Interviewer: The target is a DUF5751 domain-containing protein from Stygiolobus, possibly just one domain of it: MKALLVLVAMKDENLEKTFRKVFADVRSSGSKKAFINVISEQPFHKVVDYIREPMLDNIDIGYELFLWKRDDIAKVVEENSKKEFDGVLLYCDSENRVLIEKLFSQLPNNIRANLLKDNCRNPSV

The starting binder is this nanobody, with both chains numbered sequentially: QVQLVESGGGLVQVGGSLRLSCVVSGSVSSISIIGWYRQAPGKRREMVADILNEGIIIYAGSVKGRFTISRDNAKKTSYLQMNNVKPEDTGVYYCRLDDRDDYWGQGTQVTVSS

This is the structural model for those sequences.
Amino acid sequence: MKALLVLVAMKDENLEKTFRKVFADVRSSGSKKAFINVISEQPFHKVVDYIREPMLDNIDIGYELFLWKRDDIAKVVEENSKKEFDGVLLYCDSENRVLIEKLFSQLPNNIRANLLKDNCRNPSV
Amino acid sequence: QVQLVESGGGLVQVGGSLRLSCVVSGSVSSISIIGWYRQAPGKRREMVADILNEGIIIYAGSVKGRFTISRDNAKKTSYLQMNNVKPEDTGVYYCRLDDRDDYWGQGTQVTVSS
Repeated sequence: MKALLVLVAMKDENLEKTFRKVFADVRSSGSKKAFINVISEQPFHKVVDYIREPMLDNIDIGYELFLWKRDDIAKVVEENSKKEFDGVLLYCDSENRVLIEKLFSQLPNNIRANLLKDNCRNPSV
Repeated sequence: QVQLVESGGGLVQVGGSLRLSCVVSGSVSSISIIGWYRQAPGKRREMVADILNEGIIIYAGSVKGRFTISRDNAKKTSYLQMNNVKPEDTGVYYCRLDDRDDYWGQGTQVTVSS
């Protein structure tokens, strides 16, 4: 069974579109399980407001979703290093690229070797 | 009139467990999201977990693997099971209902002692 690690760091206004892309990519990967981690400076209830509709539209996908503050990078690495992932998907805007690159670089080699998509390289805003 | 009443708070030792309940009373047409928030002394109120009507669950990362949210729509009740509690879990825990309007309970105190 494949499990995906998904890392998202986006400005609020782009979160809904990003999550629709995330779910499309999870479906096309053939995986039935995704561990989605959103890193944000915003209060978590505002994050939920932006992602609610994409989540409701994709209730058939097996996922667990976790919200983190930007100060939590070490904990994000720690918690996700305890699991095995067959793929990694990255989503960020230009403002959050350094954050996601730092987080990804601190993951174990066996996880980093499974990078399937890097949607951080060229956000068009 | 809609009321949310939290219960189950109290003193718990580090590593222990506690179960919080939130009962929604009054006339509501639907319950879209029911959630738990907490406020530590001197800190802003922060989301701990949300559960959407369709059963979708969102957690703050800080409680991953330790807390479990659930809901019983027939009883109009949400539960927050707190396991392996840490001193950082100390605070007032509030139930929130996100219907067409935003409703809050009065809060229940959780104190983690060593």

Designer: Every structure and outcome here is a computed prediction, a plausible guess with no measurement behind it.

Interviewer: The first candidate makes two swaps in the nanobody, I33V and D98G. How does it compare with our reference, the starting design?

Designer: It is predicted to destabilize the complex greatly. In the reference, I33 in CDR1 lies against the target's helical residue R52, while D98 in CDR3 forms a salt bridge with that arginine. Valine is shorter and glycine has no side chain, so both probably weaken the hold on R52, but the candidate's placement is too uncertain to check.

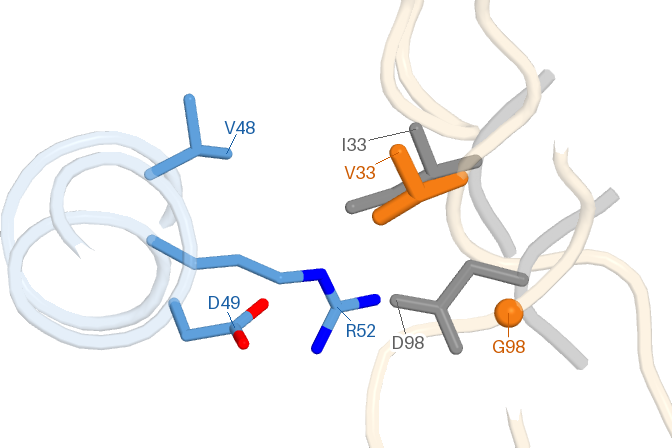
I33V and D98G near target V48, D49 and R52, with old side chains in gray, new ones in orange and target residues in blue. Only one of the repeated predictions is pictured each time, with dashes for its possible hydrogen bonds; the text follows the consensus of the predictions, so the two can differ.

Interviewer: What about R96N with D98S, both in CDR3?

Designer: That pair is predicted to destabilize the complex, and no reliable binding arrangement emerges. The binder's R96 only grazes target H45, so the loss of D98's charge is the more obvious suspect, since serine cannot form a salt bridge. Either swap could be responsible, though.

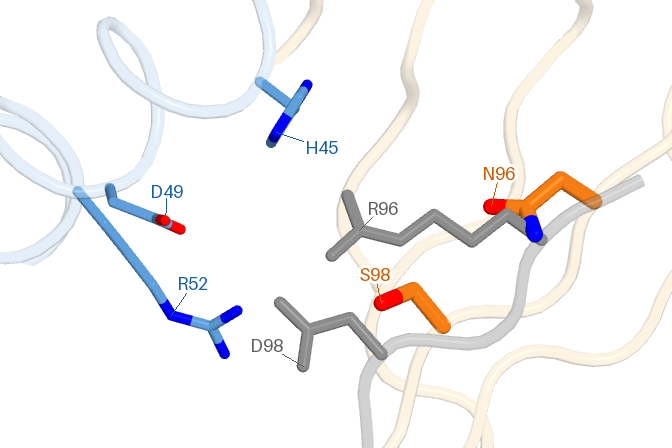
D98S and R96N beside target H45, D49 and R52.

Interviewer: And if D98S is paired with L52D?

Designer: A large destabilization is predicted, again without a trustworthy structure. The binder's L52, in CDR2, normally meets target L56. Aspartate would put a charge against that oily side chain, which may add to the cost of giving up the salt bridge.

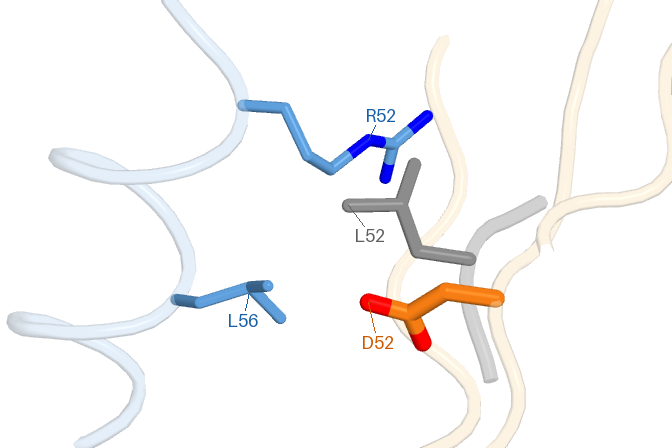
L52D near target R52 and L56.

Interviewer: How do E54M and I58M fare in CDR2?

Designer: They are predicted to destabilize the complex severely. The binder's E54 rests against target L56 and I59, and its I58 sits among target V48, M55, L65 and L67, where a helix meets a strand. Methionine is hydrophobic, but its long, flexible chain may fit differently from a compact isoleucine. With the docking unresolved, that remains a guess.

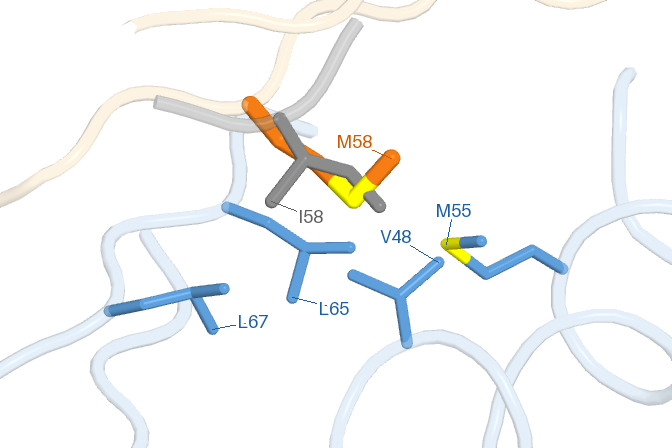
I58M among target V48, M55, L65 and L67.

Interviewer: Next is I56V with D98E.

Designer: Predicted stability is essentially unchanged, and the reference stays. The shorter V56 in CDR2 still touches target M55 and I59 but no longer reaches Y63. E98 preserves the salt bridge to target R52 and is no longer close to the like charge of target D49. Binder Y37 and E54 lose contact with target H45 and I59, respectively, so small gains and losses may cancel.

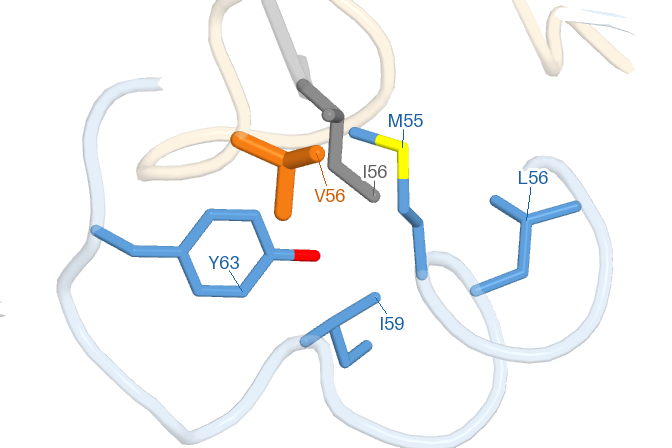
I56V beside target M55, L56, I59 and Y63.

Interviewer: What does I33H do on its own?

Designer: It is predicted to destabilize the complex. Isoleucine lies against target R52, whereas histidine finds no lasting partner. The binder also loses D98's salt bridge and the contact between its L52 and target L56. A more polar side chain here seems to unsettle the surrounding interface.

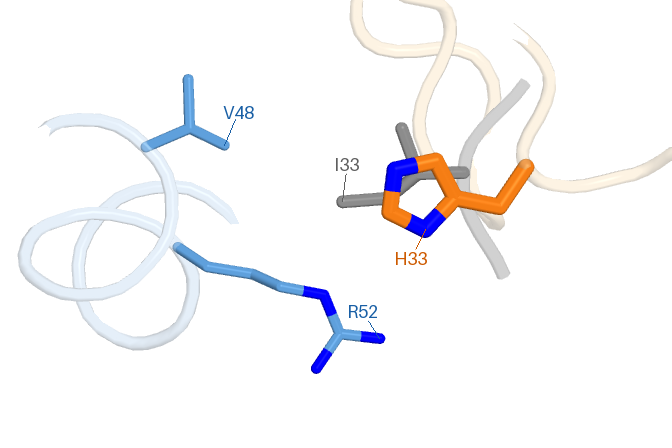
I33H near target V48 and R52.

Interviewer: Now take L52D together with Y59F.

Designer: The prediction is a sharply destabilized complex with no dependable arrangement. The binder's Y59, in CDR2, makes backbone hydrogen bonds with target L65 and L67 and leans on F66. Phenylalanine keeps the ring and could keep those bonds, so I suspect the aspartate facing target L56, although neither swap is isolated.

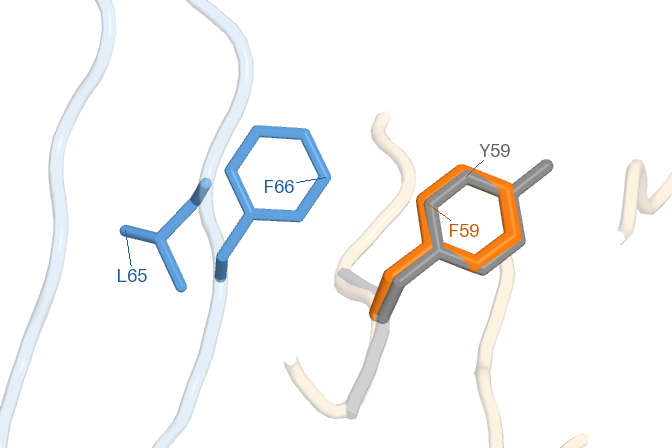
Y59F beside target L65 and F66.

Interviewer: What happens with L52F and I58F?

Designer: Together they are predicted to destabilize the complex heavily. The binder's L52 meets target L56, and I58 is already surrounded by hydrophobic target side chains. Rigid rings may be too bulky for one or both places, but the structure is too uncertain to show a clash.

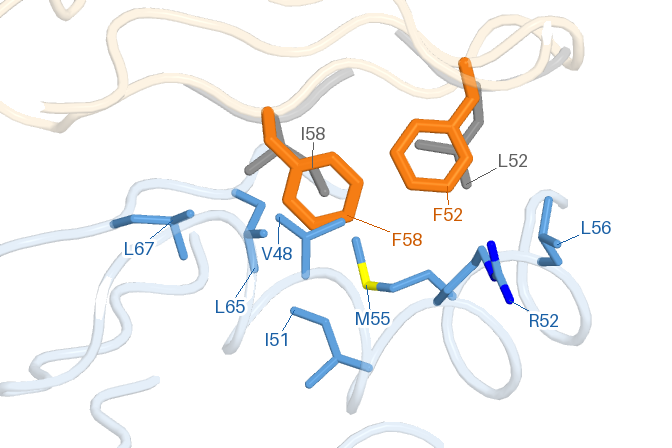
I58F and L52F with target V48, I51, R52, M55, L56, L65 and L67.

Interviewer: And I58L alone?

Designer: Even that is predicted to destabilize the complex greatly, leaving the nanobody without a clear position. Leucine has the same size and much the same oily character as isoleucine, but branches farther from the backbone. I infer that the patch formed by target V48, M55, L65 and L67 selects for shape as well as hydrophobicity.

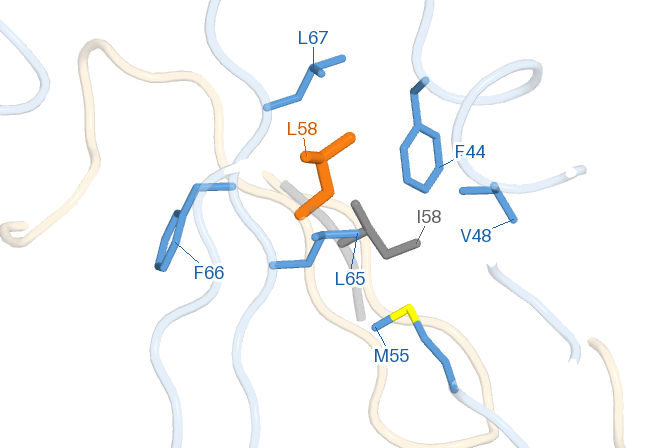
I58L among target F44, V48, M55, L65, F66 and L67.

Interviewer: Where do N53S and E54D leave us?

Designer: With a complex that is predicted to be destabilized. Position 53 in CDR2 has no persistent target contact as either asparagine or serine. At 54, the shorter aspartate still touches target I59 but gives up L56, which might contribute.

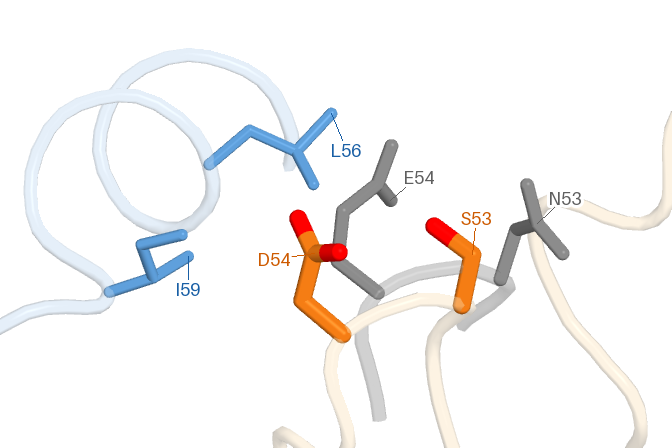
E54D and N53S near target L56 and I59.

Interviewer: Back in CDR3, what about R96Y?

Designer: This single swap is predicted to destabilize the complex drastically, and no convincing docking remains. The binder's R96 only brushes target H45, so its contacts don't explain the size of the effect. It does caution against blaming D98S alone for the earlier result with R96N.

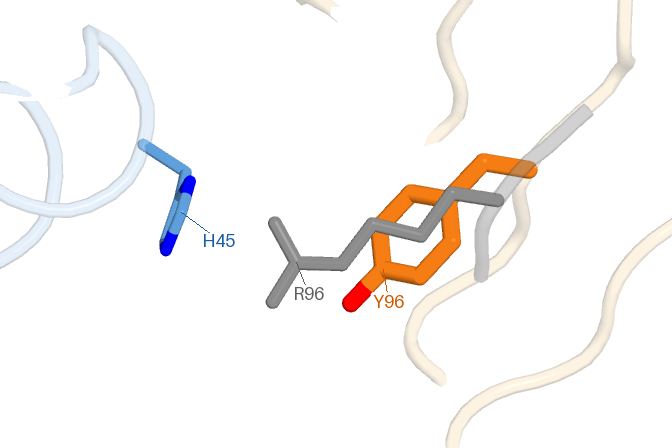
R96Y next to target H45.

Interviewer: The next candidate combines L52N and D98E.

Designer: It is predicted to destabilize the complex strongly, and its geometry is unreliable. E98 keeps the salt bridge when paired with I56V, so suspicion falls on the polar asparagine replacing the leucine that meets target L56. Still, binder position 52 only ever changes here in company with another swap.

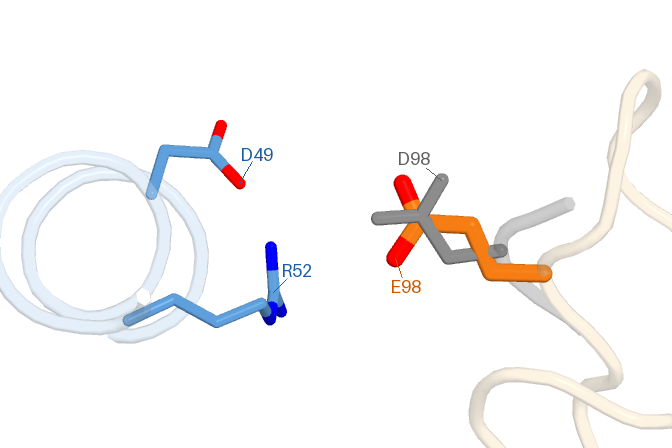
D98E near target D49 and R52.

Interviewer: What is the effect of Y59E?

Designer: The complex is predicted to be destabilized. Glutamate retains the backbone hydrogen bonds to target L65 and L67 and still touches F66, so the contacts alone don't account for it. A charged, flexible chain is plausibly a poorer neighbor for F66 than an aromatic ring.

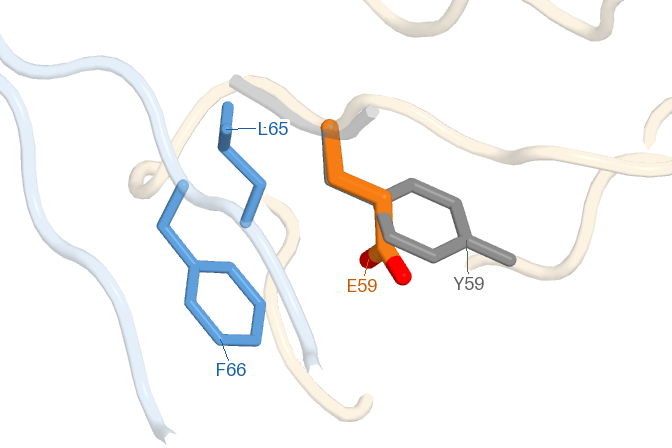
Y59E beside target L65 and F66.

Interviewer: And E54D without N53S?

Designer: By itself it is also predicted to destabilize the complex, this time without a well-defined placement. The swap keeps the charge but holds it closer to the backbone, which may be awkward beside the hydrophobic target residues L56 and I59.

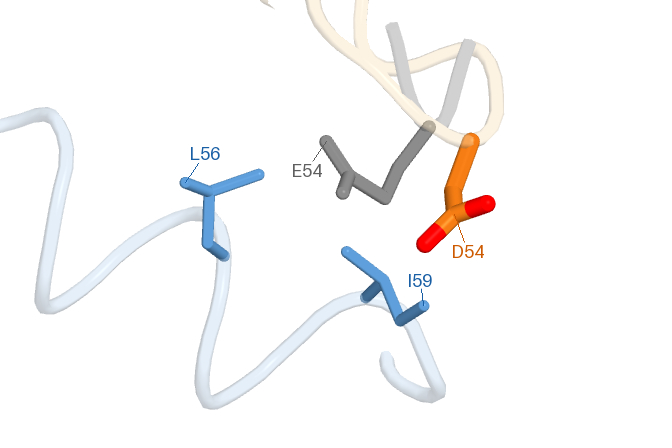
E54D near target L56 and I59.

Interviewer: How about E54P with R100G?

Designer: The pair is predicted to leave stability about where it is, so the reference stands. P54 touches target I59 but not L56, and position 100 in CDR3 has no consistent target contact before or after. Losing L56 therefore seems tolerable in itself, and aspartate's cost may come from where it places its charge.

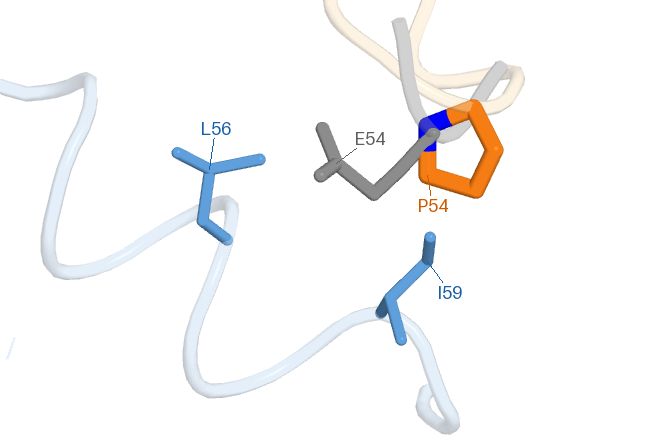
E54P near target L56 and I59.

Interviewer: What do G55R and I57T do in CDR2?

Designer: They are predicted to stabilize the complex greatly, and this candidate becomes the reference. Binder G55 has no regular partner, but R55 hydrogen-bonds to the backbone of target I59 and pairs backbone to backbone with Y63. Where I57 only skims target L65, T57 forms a backbone hydrogen bond with it. Elsewhere, binder I31 reaches target L56 and binder K64 gains W68 and a hydrogen bond to N80, while binder E46 loses its salt bridge to target K69 and E54 lets go of target I59. Longer pairing along the target strand probably explains the gain, though I can't divide the credit between the swaps.

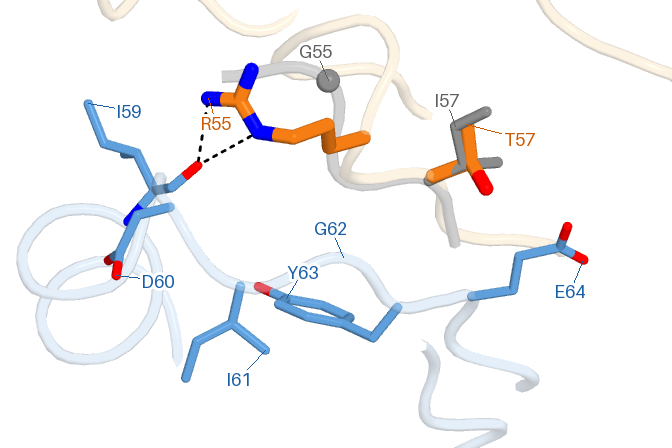
G55R and I57T along target I59 through E64, with the old binder laid onto the new pose.

Interviewer: On that new reference, what about I56N with I58M?

Designer: That combination is predicted to destabilize the complex, despite some added contacts. N56 stays against target I59 and Y63 and hydrogen-bonds to the backbone of I61. M58 keeps isoleucine's partners and adds target I51. Binder I33 and L52 gain target L56 and M55, but binder I31, Y37 and M47 lose target L56, H45 and F44, respectively. The nanobody may be shifting to accommodate the swaps at the expense of its framework contacts.

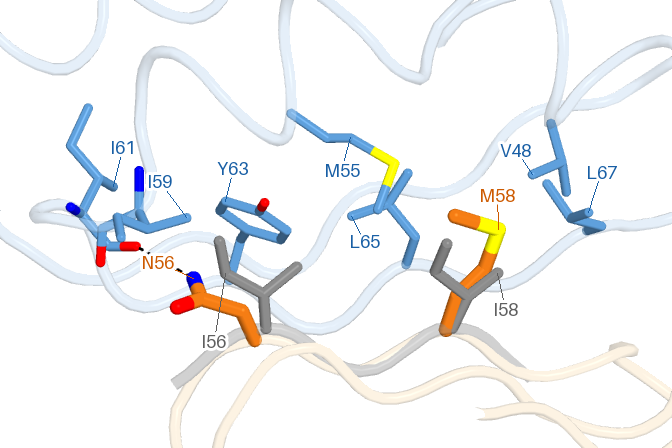
I58M and I56N with target V48, M55, I59, I61, Y63, L65 and L67.

Interviewer: Then I31N with R55K, keeping T57?

Designer: These are predicted to stabilize the complex, and both carry forward into a new reference. N31 in CDR1 keeps isoleucine's backbone hydrogen bond to target R52 and its contact with L56. K55 still bonds to the backbone of target I59 but drops the pairing with Y63. Binder L52 now also touches target M55, which may help, but the contacts offer no clear explanation.

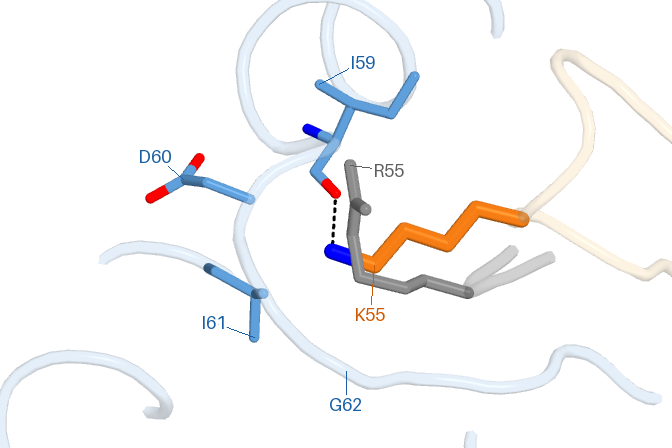
R55K beside target I59, D60, I61 and G62.

Interviewer: And adding I33F to that?

Designer: I33F is predicted to stabilize the complex, so it joins the reference. Isoleucine touches only target R52, while phenylalanine spreads across R52, M55 and L56. Binder L52 gains target I59, although N31 loses its hold on target R52 and L56, and binder I56 leaves target M55. Since histidine fares badly here in the starting design, the benefit probably comes from a broad nonpolar surface rather than from just any ring.

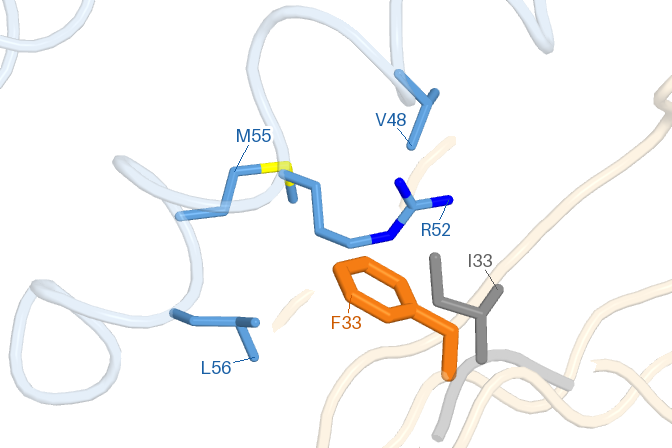
I33F with target V48, R52, M55 and L56.

Interviewer: Which design comes out best overall?

Designer: That last one, carrying I31N, I33F, G55K and I57T. It is predicted to stabilize the complex greatly relative to the start, and its interface is modelled with confidence: QVQLVESGGGLVQVGGSLRLSCVVSGSVSSNSFIGWYRQAPGKRREMVADILNEKITIYAGSVKGRFTISRDNAKKTSYLQMNNVKPEDTGVYYCRLDDRDDYWGQGTQVTVSS

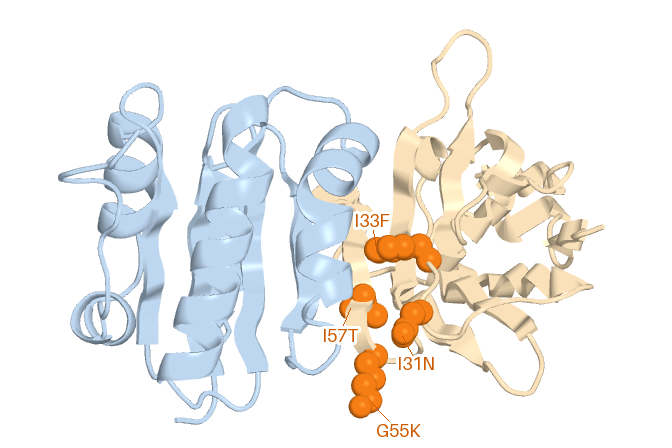
The whole final complex, with the target in pale blue, the binder in pale orange and side chains that differ from the start as orange spheres.

Interviewer: So what does this target want from a binder?

Designer: The predictions favor backbone pairing along the target's strand, with hydrophobic cover for the neighboring helix. Binder T57, Y59 and G61 pair with target L65 and L67, and T57 also hydrogen-bonds to target E64. Position 59 prefers tyrosine to glutamate beside target F66. Lysine or arginine at binder 55 accompanies the gains, though its bond to the target loop is not a steady feature of the final design.

Between strand and helix, they favor isoleucine at binder 58. Over target R52, M55, L56 and I59, they favor phenylalanine at 33, leucine at 52 and a branched hydrophobic residue at 56, with an acidic side chain at 98 to pair with R52. In the framework, Y37, M47 and A60 cover target H45 and F44, while K64 lies against target F66, W68 and E79.

The clearest swaps to avoid are I58L, R96Y, I33H, E54D and Y59E, each unfavorable alone. Polar or aromatic replacements for binder L52 and loss of the charge at 98 also look risky, though that evidence comes only from paired swaps.